Engineer: The target is a cupin type-2 domain-containing protein. The site spans several of its strands, the neighbouring loops and a bit of helix near the N-terminus.

Target sequence: MIGNEKYNINTDIKFEALQLIDVQQLSNQCQEKWFNQTLCQVNDSVVRLGIIQGEFHWHKHDKEDELFYVISGKLFVEVEGREIELTPNQGFMVPREVLHRTRAPERTVMLMMSGCTVTPVGD

Starting nanobody sequence: QVQLQESGGGLVQAGGSLRLSCAASGSNFEDLILGWYRQAPGKQRELVAHSLDEEHPVYADSVKGRFTISRDNAKNTVYLQMNSLKPEDTAVYYCNADEWEGGTITESYWGQGTQVTVSS

Folding the sequences together gives this model.
Amino acid sequence: MIGNEKYNINTDIKFEALQLIDVQQLSNQCQEKWFNQTLCQVNDSVVRLGIIQGEFHWHKHDKEDELFYVISGKLFVEVEGREIELTPNQGFMVPREVLHRTRAPERTVMLMMSGCTVTPVGD
Amino acid sequence: QVQLQESGGGLVQAGGSLRLSCAASGSNFEDLILGWYRQAPGKQRELVAHSLDEEHPVYADSVKGRFTISRDNAKNTVYLQMNSLKPEDTAVYYCNADEWEGGTITESYWGQGTQVTVSS
Repeated sequence: MIGNEKYNINTDIKFEALQLIDVQQLSNQCQEKWFNQTLCQVNDSVVRLGIIQGEFHWHKHDKEDELFYVISGKLFVEVEGREIELTPNQGFMVPREVLHRTRAPERTVMLMMSGCTVTPVGD
Repeated sequence: QVQLQESGGGLVQAGGSLRLSCAASGSNFEDLILGWYRQAPGKQRELVAHSLDEEHPVYADSVKGRFTISRDNAKNTVYLQMNSLKPEDTAVYYCNADEWEGGTITESYWGQGTQVTVSS
């Protein structure tokens, strides 16, 4: 079992319905190189804030598709056989059961959207 | 500082089985992300399997159902059981261990590799 101190993850929904979500303010308040926070739930999906600098391990989600959408910085999403570069206002959807990993050469802020059953670090 | 040593490679006929072992020394083994990669001639190194812990193995699609990664924390060893081998599984297989903190990989260690050759 991977210990909780290895991941900076908060899966509690941070914003109630009808509350403003200000991603820039949230990202400015966080000094971590890697951080993951569930922001809100929309139907059966969650929207999560992601901050990354460095490399995350290979993983997949058995039941959930996952959209990555970059707000600032640069994200590389590696899948078998290729790597996709995302810059601000670009997104990439990784379907369920597809192995992937992410890396960011500079501090990168992104949104992620996936089914509400998602385990953020993978299955 | 982690040092990795693979063993168990060799020549096998298609349909056969091999078990690779990788012994780790150094850091806290239980906290490492352990994995196997392979590199065939003229190709890029690719993920085969890795294990976040005993309950979370991940496999490349090409080996799913045929290969099993396992770890023995008491022996500081990770294994790859390879069944139903095919000629396209021929490659040098590398053991990998990653340290990570705060959600990011901080150090990567690699073994020297062990050759697996699957004949028709």

Analyst: Every structure and outcome here comes from a structural model, so the effects are plausible predictions that no measurement has confirmed. Numbering runs sequentially along each chain and follows no antibody scheme.

Engineer: The first round puts I33T in the binder's CDR1 and G103S in CDR3. What happens?

Analyst: Predicted binding is reduced. Neither the starting design nor this variant can be placed reliably on the target, so there are no contacts to explain the difference. The start remains the baseline.

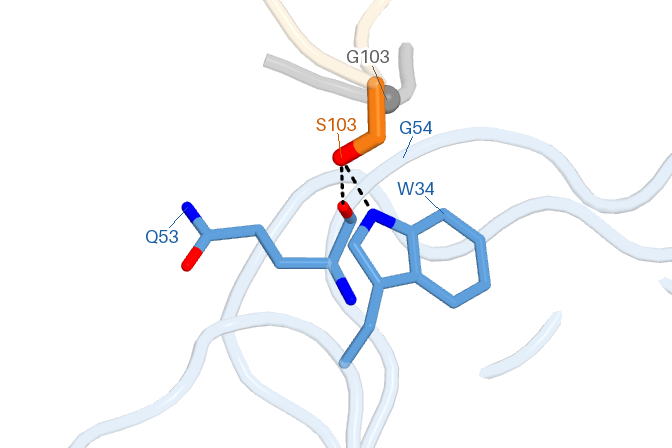
G103S near target Trp34, Gln53 and Gly54, with the old binder laid onto the new pose, the old side chain gray, the new one orange and target residues blue. The close-ups each come from a single predicted structure, whose polar contacts are dashed; a bond that most other predictions lack is treated as absent in the text.

Engineer: What about D53L in CDR2, with E101P and G103S in CDR3?

Analyst: These are predicted to destabilize the complex, and they are dropped. They remove two negative charges and probably stiffen CDR3, but the binder's placement is still too uncertain to suggest a cause.

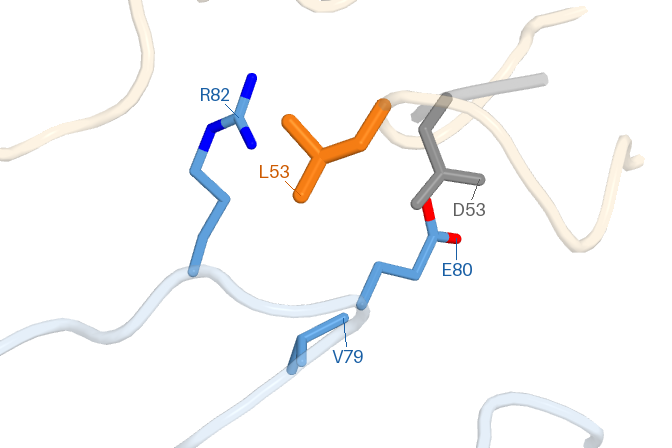
D53L near target Val79, Glu80 and Arg82, with the old binder laid onto the new pose.

Engineer: And one substitution in each CDR: I33G, H56R and T104L?

Analyst: Predicted binding is greatly improved, and all three enter the baseline. The binder now has a well-defined position. Its Leu104 rests against target Lys33, Trp34 and the strand from Ile52 to Glu55, while its Arg56 lies against target Asp123. Leucine plausibly suits the nonpolar tryptophan and isoleucine better than threonine does, and arginine complements the acidic C-terminus. Gly33 makes no lasting contact, though it could alter the loop's shape, so no single substitution can take the credit.

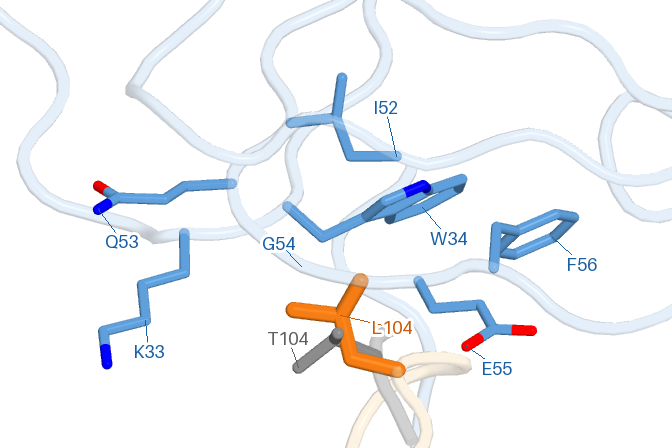
T104L with target Lys33, Trp34 and Ile52 through Phe56.

Engineer: How do R56A in CDR2 and G102V in CDR3 compare with that?

Analyst: They reduce predicted binding, so the baseline stands. Gly102 only grazes target Lys6, Tyr7 and Trp34, whereas Val102 forms a backbone hydrogen bond with Lys6 and touches Asn8. Ala56, however, gives up arginine's contact with target Asp123. That loss may outweigh the gain, or valine may carry its own cost.

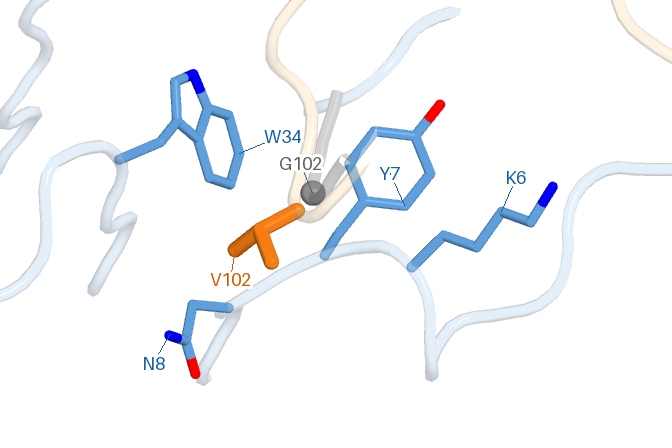
G102V with target Lys6, Tyr7, Asn8 and Trp34.

Engineer: What do D53G in CDR2 and L104F in CDR3 do?

Analyst: The pair is predicted to destabilize the complex severely and is discarded. In the baseline, Asp53 touches target Ile2 and Leu104 occupies the patch beside target Trp34. The variant has no dependable placement. A rigid phenyl ring may fit that patch poorly, though the change at 53 could also contribute.

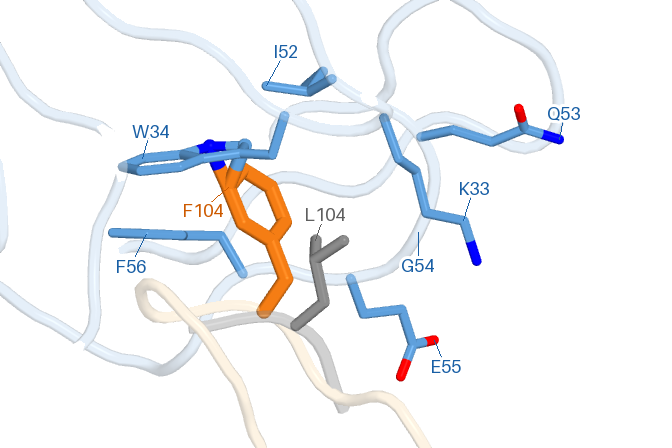
L104F with target Lys33, Trp34 and Ile52 through Phe56.

Engineer: Next come L32D in CDR1, R56H and G102V. What is the result?

Analyst: Predicted binding is sharply reduced, and none is kept. The model cannot settle on how this variant sits. Leu32 has no stable target contact to lose, but histidine lacks the reach and dependable charge of Arg56 beside target Asp123, and valine may restrict CDR3.

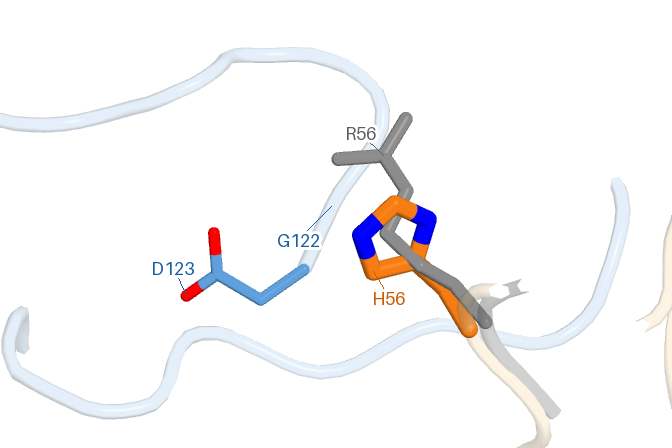
R56H near target Gly122 and Asp123, with the variant laid onto the earlier design's pose.

Engineer: How about L52P in CDR2 with L104G?

Analyst: Together they improve predicted binding and become the baseline. The binder's Pro52 lies against target His57, as its leucine did. Gly104 trades the side-chain contacts around target Trp34 for a backbone hydrogen bond with Lys6. The binder also shifts, so that its Asp53 and Arg56 hydrogen-bond to the backbone of target Ile2, and Arg56 to that of Gly122. These bonds may compensate for the lost packing.

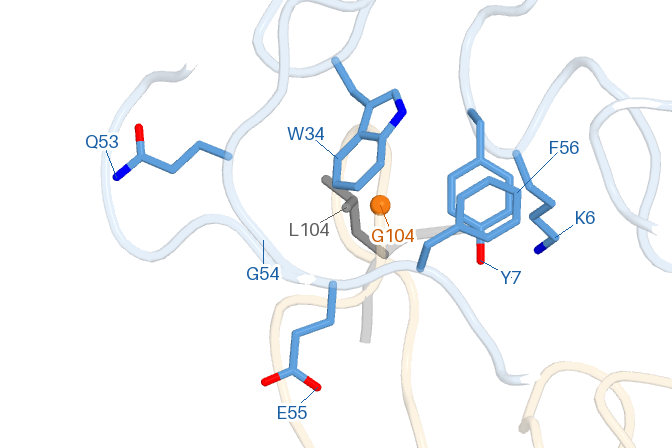
L104G with target Lys6, Tyr7, Trp34 and Gln53 through Phe56.

Engineer: At the same positions, what about P52R and G104F?

Analyst: A large reduction in predicted binding follows, leaving the baseline as it is. Pro52's contact with target His57 and Gly104's bond to Lys6 give way to an unresolved arrangement. Both variants carrying Phe104 fare badly, which casts suspicion on the ring, although each has a second substitution.

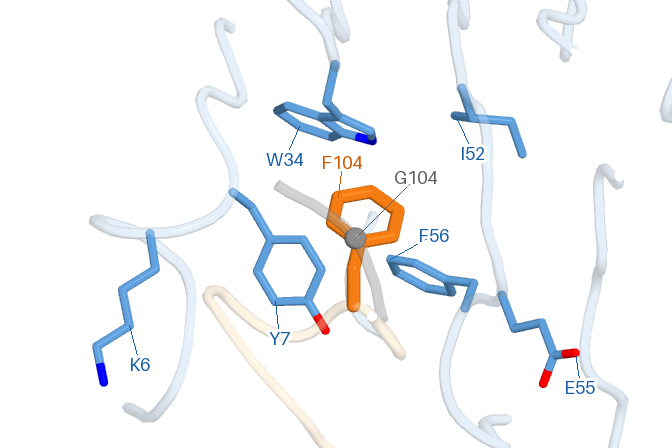
G104F with target Lys6, Tyr7, Trp34, Ile52, Glu55 and Phe56.

Engineer: And W100F, G104P and T106S, all in CDR3?

Analyst: They are predicted to destabilize the complex strongly and are not carried forward. The baseline's Trp100 contacts target Ile2, Lys6 and Tyr7 and hydrogen-bonds to Tyr7, while Thr106 has no consistent partner. Phenylalanine lacks tryptophan's ring NH, and proline lacks glycine's backbone NH and flexibility. Either might cost a hydrogen bond, but the variant's position is too uncertain to tell.

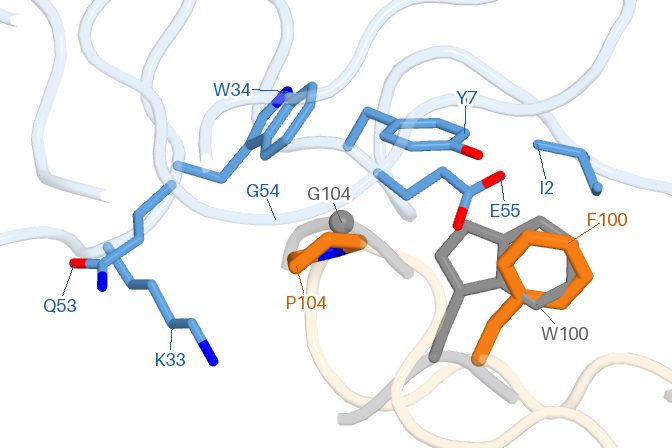
W100F and G104P with target Ile2, Tyr7, Lys33, Trp34 and Gln53 through Glu55.

Engineer: What does G104L do alone?

Analyst: Predicted binding is improved, and Leu104 rejoins the baseline. It exchanges glycine's bond to target Lys6 for packing against Lys33, Trp34 and Gln53 through Glu55. The binder moves again: Arg56 hydrogen-bonds to target Tyr7 and the Val121 backbone, and the backbone of binder Asp31 bonds to Lys6. CDR2 loses its bonds to target Ile2 and its contact with Met1.

This round isolates leucine as preferable to glycine, probably because it buries more nonpolar surface. The design also differs from the earlier Leu104 baseline only by L52P, which suggests that proline supplies the gain in the L52P and L104G round.

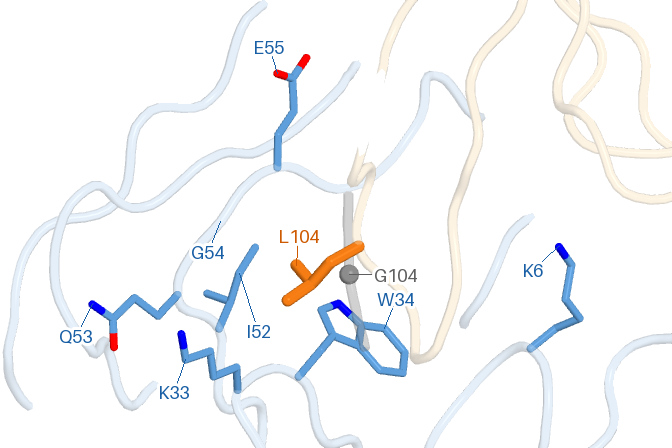
G104L with target Lys6, Lys33, Trp34 and Ile52 through Glu55.

Engineer: How do R56H and P57T in CDR2 fare?

Analyst: Predicted binding is greatly reduced, so both are dropped. Arg56 bonds to target Tyr7 and Val121 and lies against Asp123, whereas His56 only brushes Val121 through Asp123. Thr57 loses proline's faint contact with target Lys60, and binder Trp100 comes away from target His57. Histidine seems too short to bridge the target's two ends, though losing proline may also loosen CDR2.

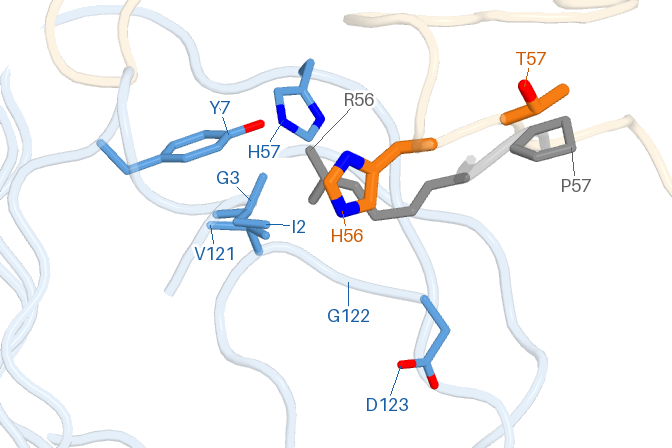
R56H and P57T with target Ile2, Tyr7, His57 and Val121 through Asp123.

Engineer: What about R56F and V58N in CDR2, plus G102D?

Analyst: This set is predicted to destabilize the complex greatly, and the baseline holds. No reliable arrangement emerges, but all three alter interface positions. Phenylalanine cannot make Arg56's side-chain hydrogen bonds. Asparagine puts a polar group where Val58 meets target His59, Lys60 and Leu99. Aspartate may constrain the backbone where Gly102 bonds to target Lys6.

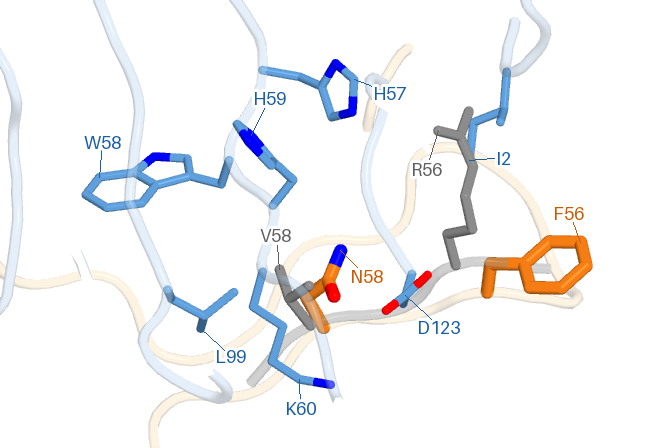
V58N and R56F with target Ile2, His57 through Lys60, Leu99 and Asp123.

Engineer: And H50Y with P52I, both in CDR2?

Analyst: They are predicted to stabilize the complex, and both join the baseline. The partners stay the same, with binder position 50 against target Trp58 and position 52 against target His57. The larger side chains may cover those rings better. Binder Trp100, though, loses a backbone hydrogen bond to Lys6 and its packing with His57, so the contacts alone do not explain the gain.

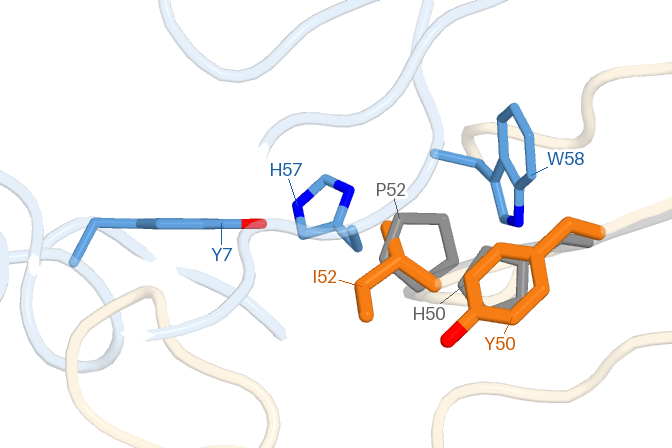
H50Y and P52I with target Tyr7, His57 and Trp58.

Engineer: What happens with I52Y in CDR2 and I105R in CDR3?

Analyst: Predicted binding is reduced, and both isoleucines stay. Tyr52 keeps the contact with target His57 and adds packing and a hydrogen bond with Tyr7, while Trp100 gains contacts with target Phe56 and His57. But Arg56 loses its bonds to Tyr7 and Val121, and Val58 leaves target Lys60. Arg105 retains isoleucine's backbone bond and packing with target Glu55 and adds a salt bridge to it, yet sits near target Arg101. Competition for Tyr7 and charge repulsion could each outweigh the new contacts.

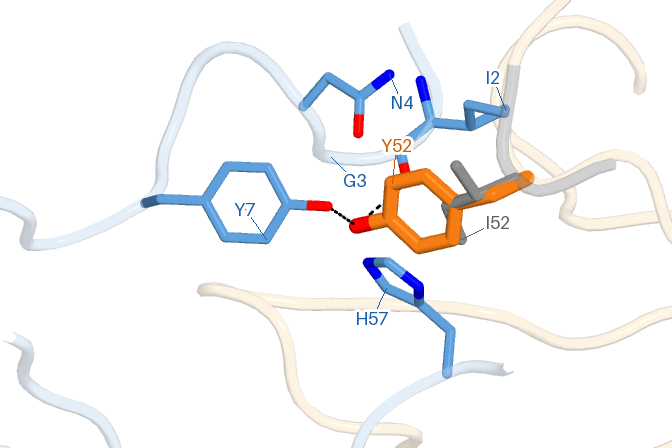
I52Y with target Ile2, Gly3, Asn4, Tyr7 and His57.

Engineer: How about Y50L and Y59W in CDR2, with I105P?

Analyst: The predicted destabilization is large, so none is retained. The variant cannot be positioned with confidence. Leucine removes Tyr50's ring from beside target Trp58, and tryptophan adds bulk where Tyr59 only skims target Leu99. Proline, having no backbone NH, may disrupt the bond between position 105 and target Glu55.

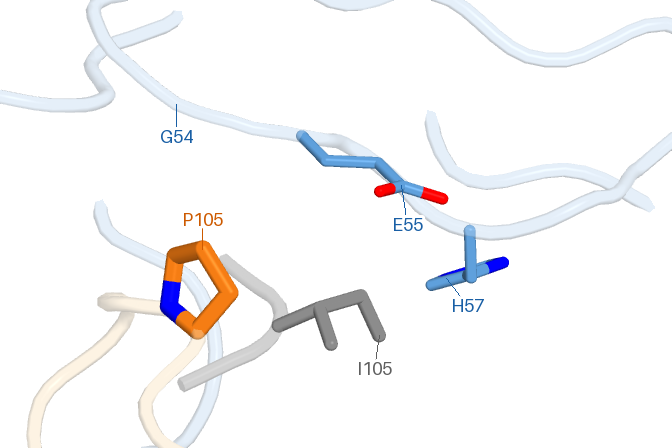
I105P near target Gly54, Glu55 and His57, with the variant laid onto the earlier design's pose.

Engineer: What do D53M, G103Y and I105R give?

Analyst: Predicted binding is much reduced, and the baseline stays. Neither residue at binder position 53 holds a steady contact. Tyr103 replaces glycine's backbone bond to target Lys6 with packing against Ile9, Trp34, Phe56 and Val121, and Arg105 again pairs with target Glu55 close to Arg101. The binder shifts. Its Arg56 gains a salt bridge with target Asp62 and a bond to the Asp123 backbone, but loses its Tyr7 and Val121 bonds and its packing with Asp123. The bulky tyrosine may be pushing the binder out of a more favorable position.

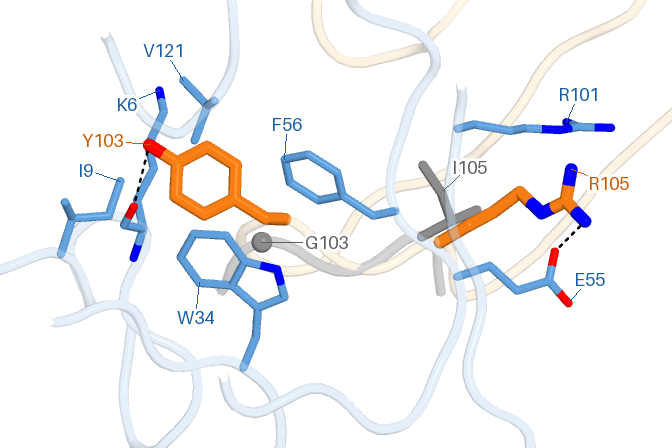
G103Y and I105R with target Lys6, Ile9, Trp34, Glu55, Phe56, Arg101 and Val121.

Engineer: Which design comes out best overall?

Analyst: The one carrying I33G, H50Y, L52I, H56R and T104L relative to the start. Its predicted binding is greatly improved, and its interface is modelled with confidence.

Final sequence: QVQLQESGGGLVQAGGSLRLSCAASGSNFEDLGLGWYRQAPGKQRELVAYSIDEERPVYADSVKGRFTISRDNAKNTVYLQMNSLKPEDTAVYYCNADEWEGGLITESYWGQGTQVTVSS

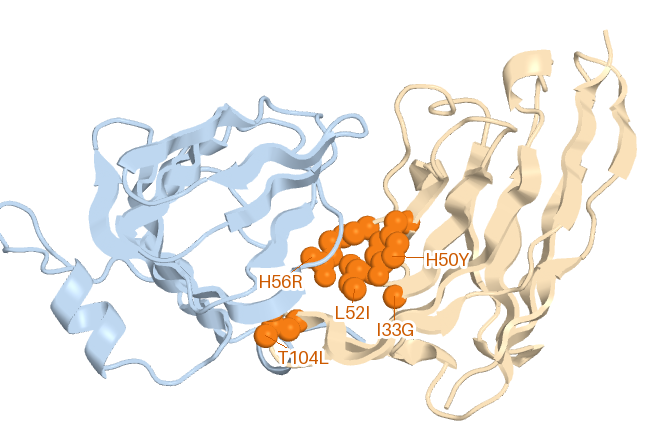
The whole final complex, with the target pale blue, the binder pale orange and the side chains that differ from the start as orange spheres.

Engineer: So what does this target want from a binder?

Analyst: In CDR3, the predictions favor leucine at 104 against the target's Trp34 patch. Around it, Gly102 and Gly103 make backbone bonds with target Lys6, Ile105 makes one with target Glu55, and Trp100 rests on target Lys6 and Tyr7.

In CDR2, they favor arginine at 56, long enough to link target Tyr7 with the C-terminal tail. Aromatic and nonpolar side chains cover the adjoining target loops: binder Tyr50 meets Trp58, Ile52 meets His57, and Val58 meets His59, Lys60 and Leu99. The framework's Tyr37 and Leu47 also engage target Trp58, though no round tests them.

The predictions disfavor replacing Arg56, adding side chains at 102 or 103, phenylalanine at 104, proline at 104 or 105, and arginine at 105 near target Arg101. Those warnings come from combined substitutions, so each is tentative. Overall, the predictions favor preserving Arg56's bridge and CDR3's backbone bonds over adding contacts at their expense.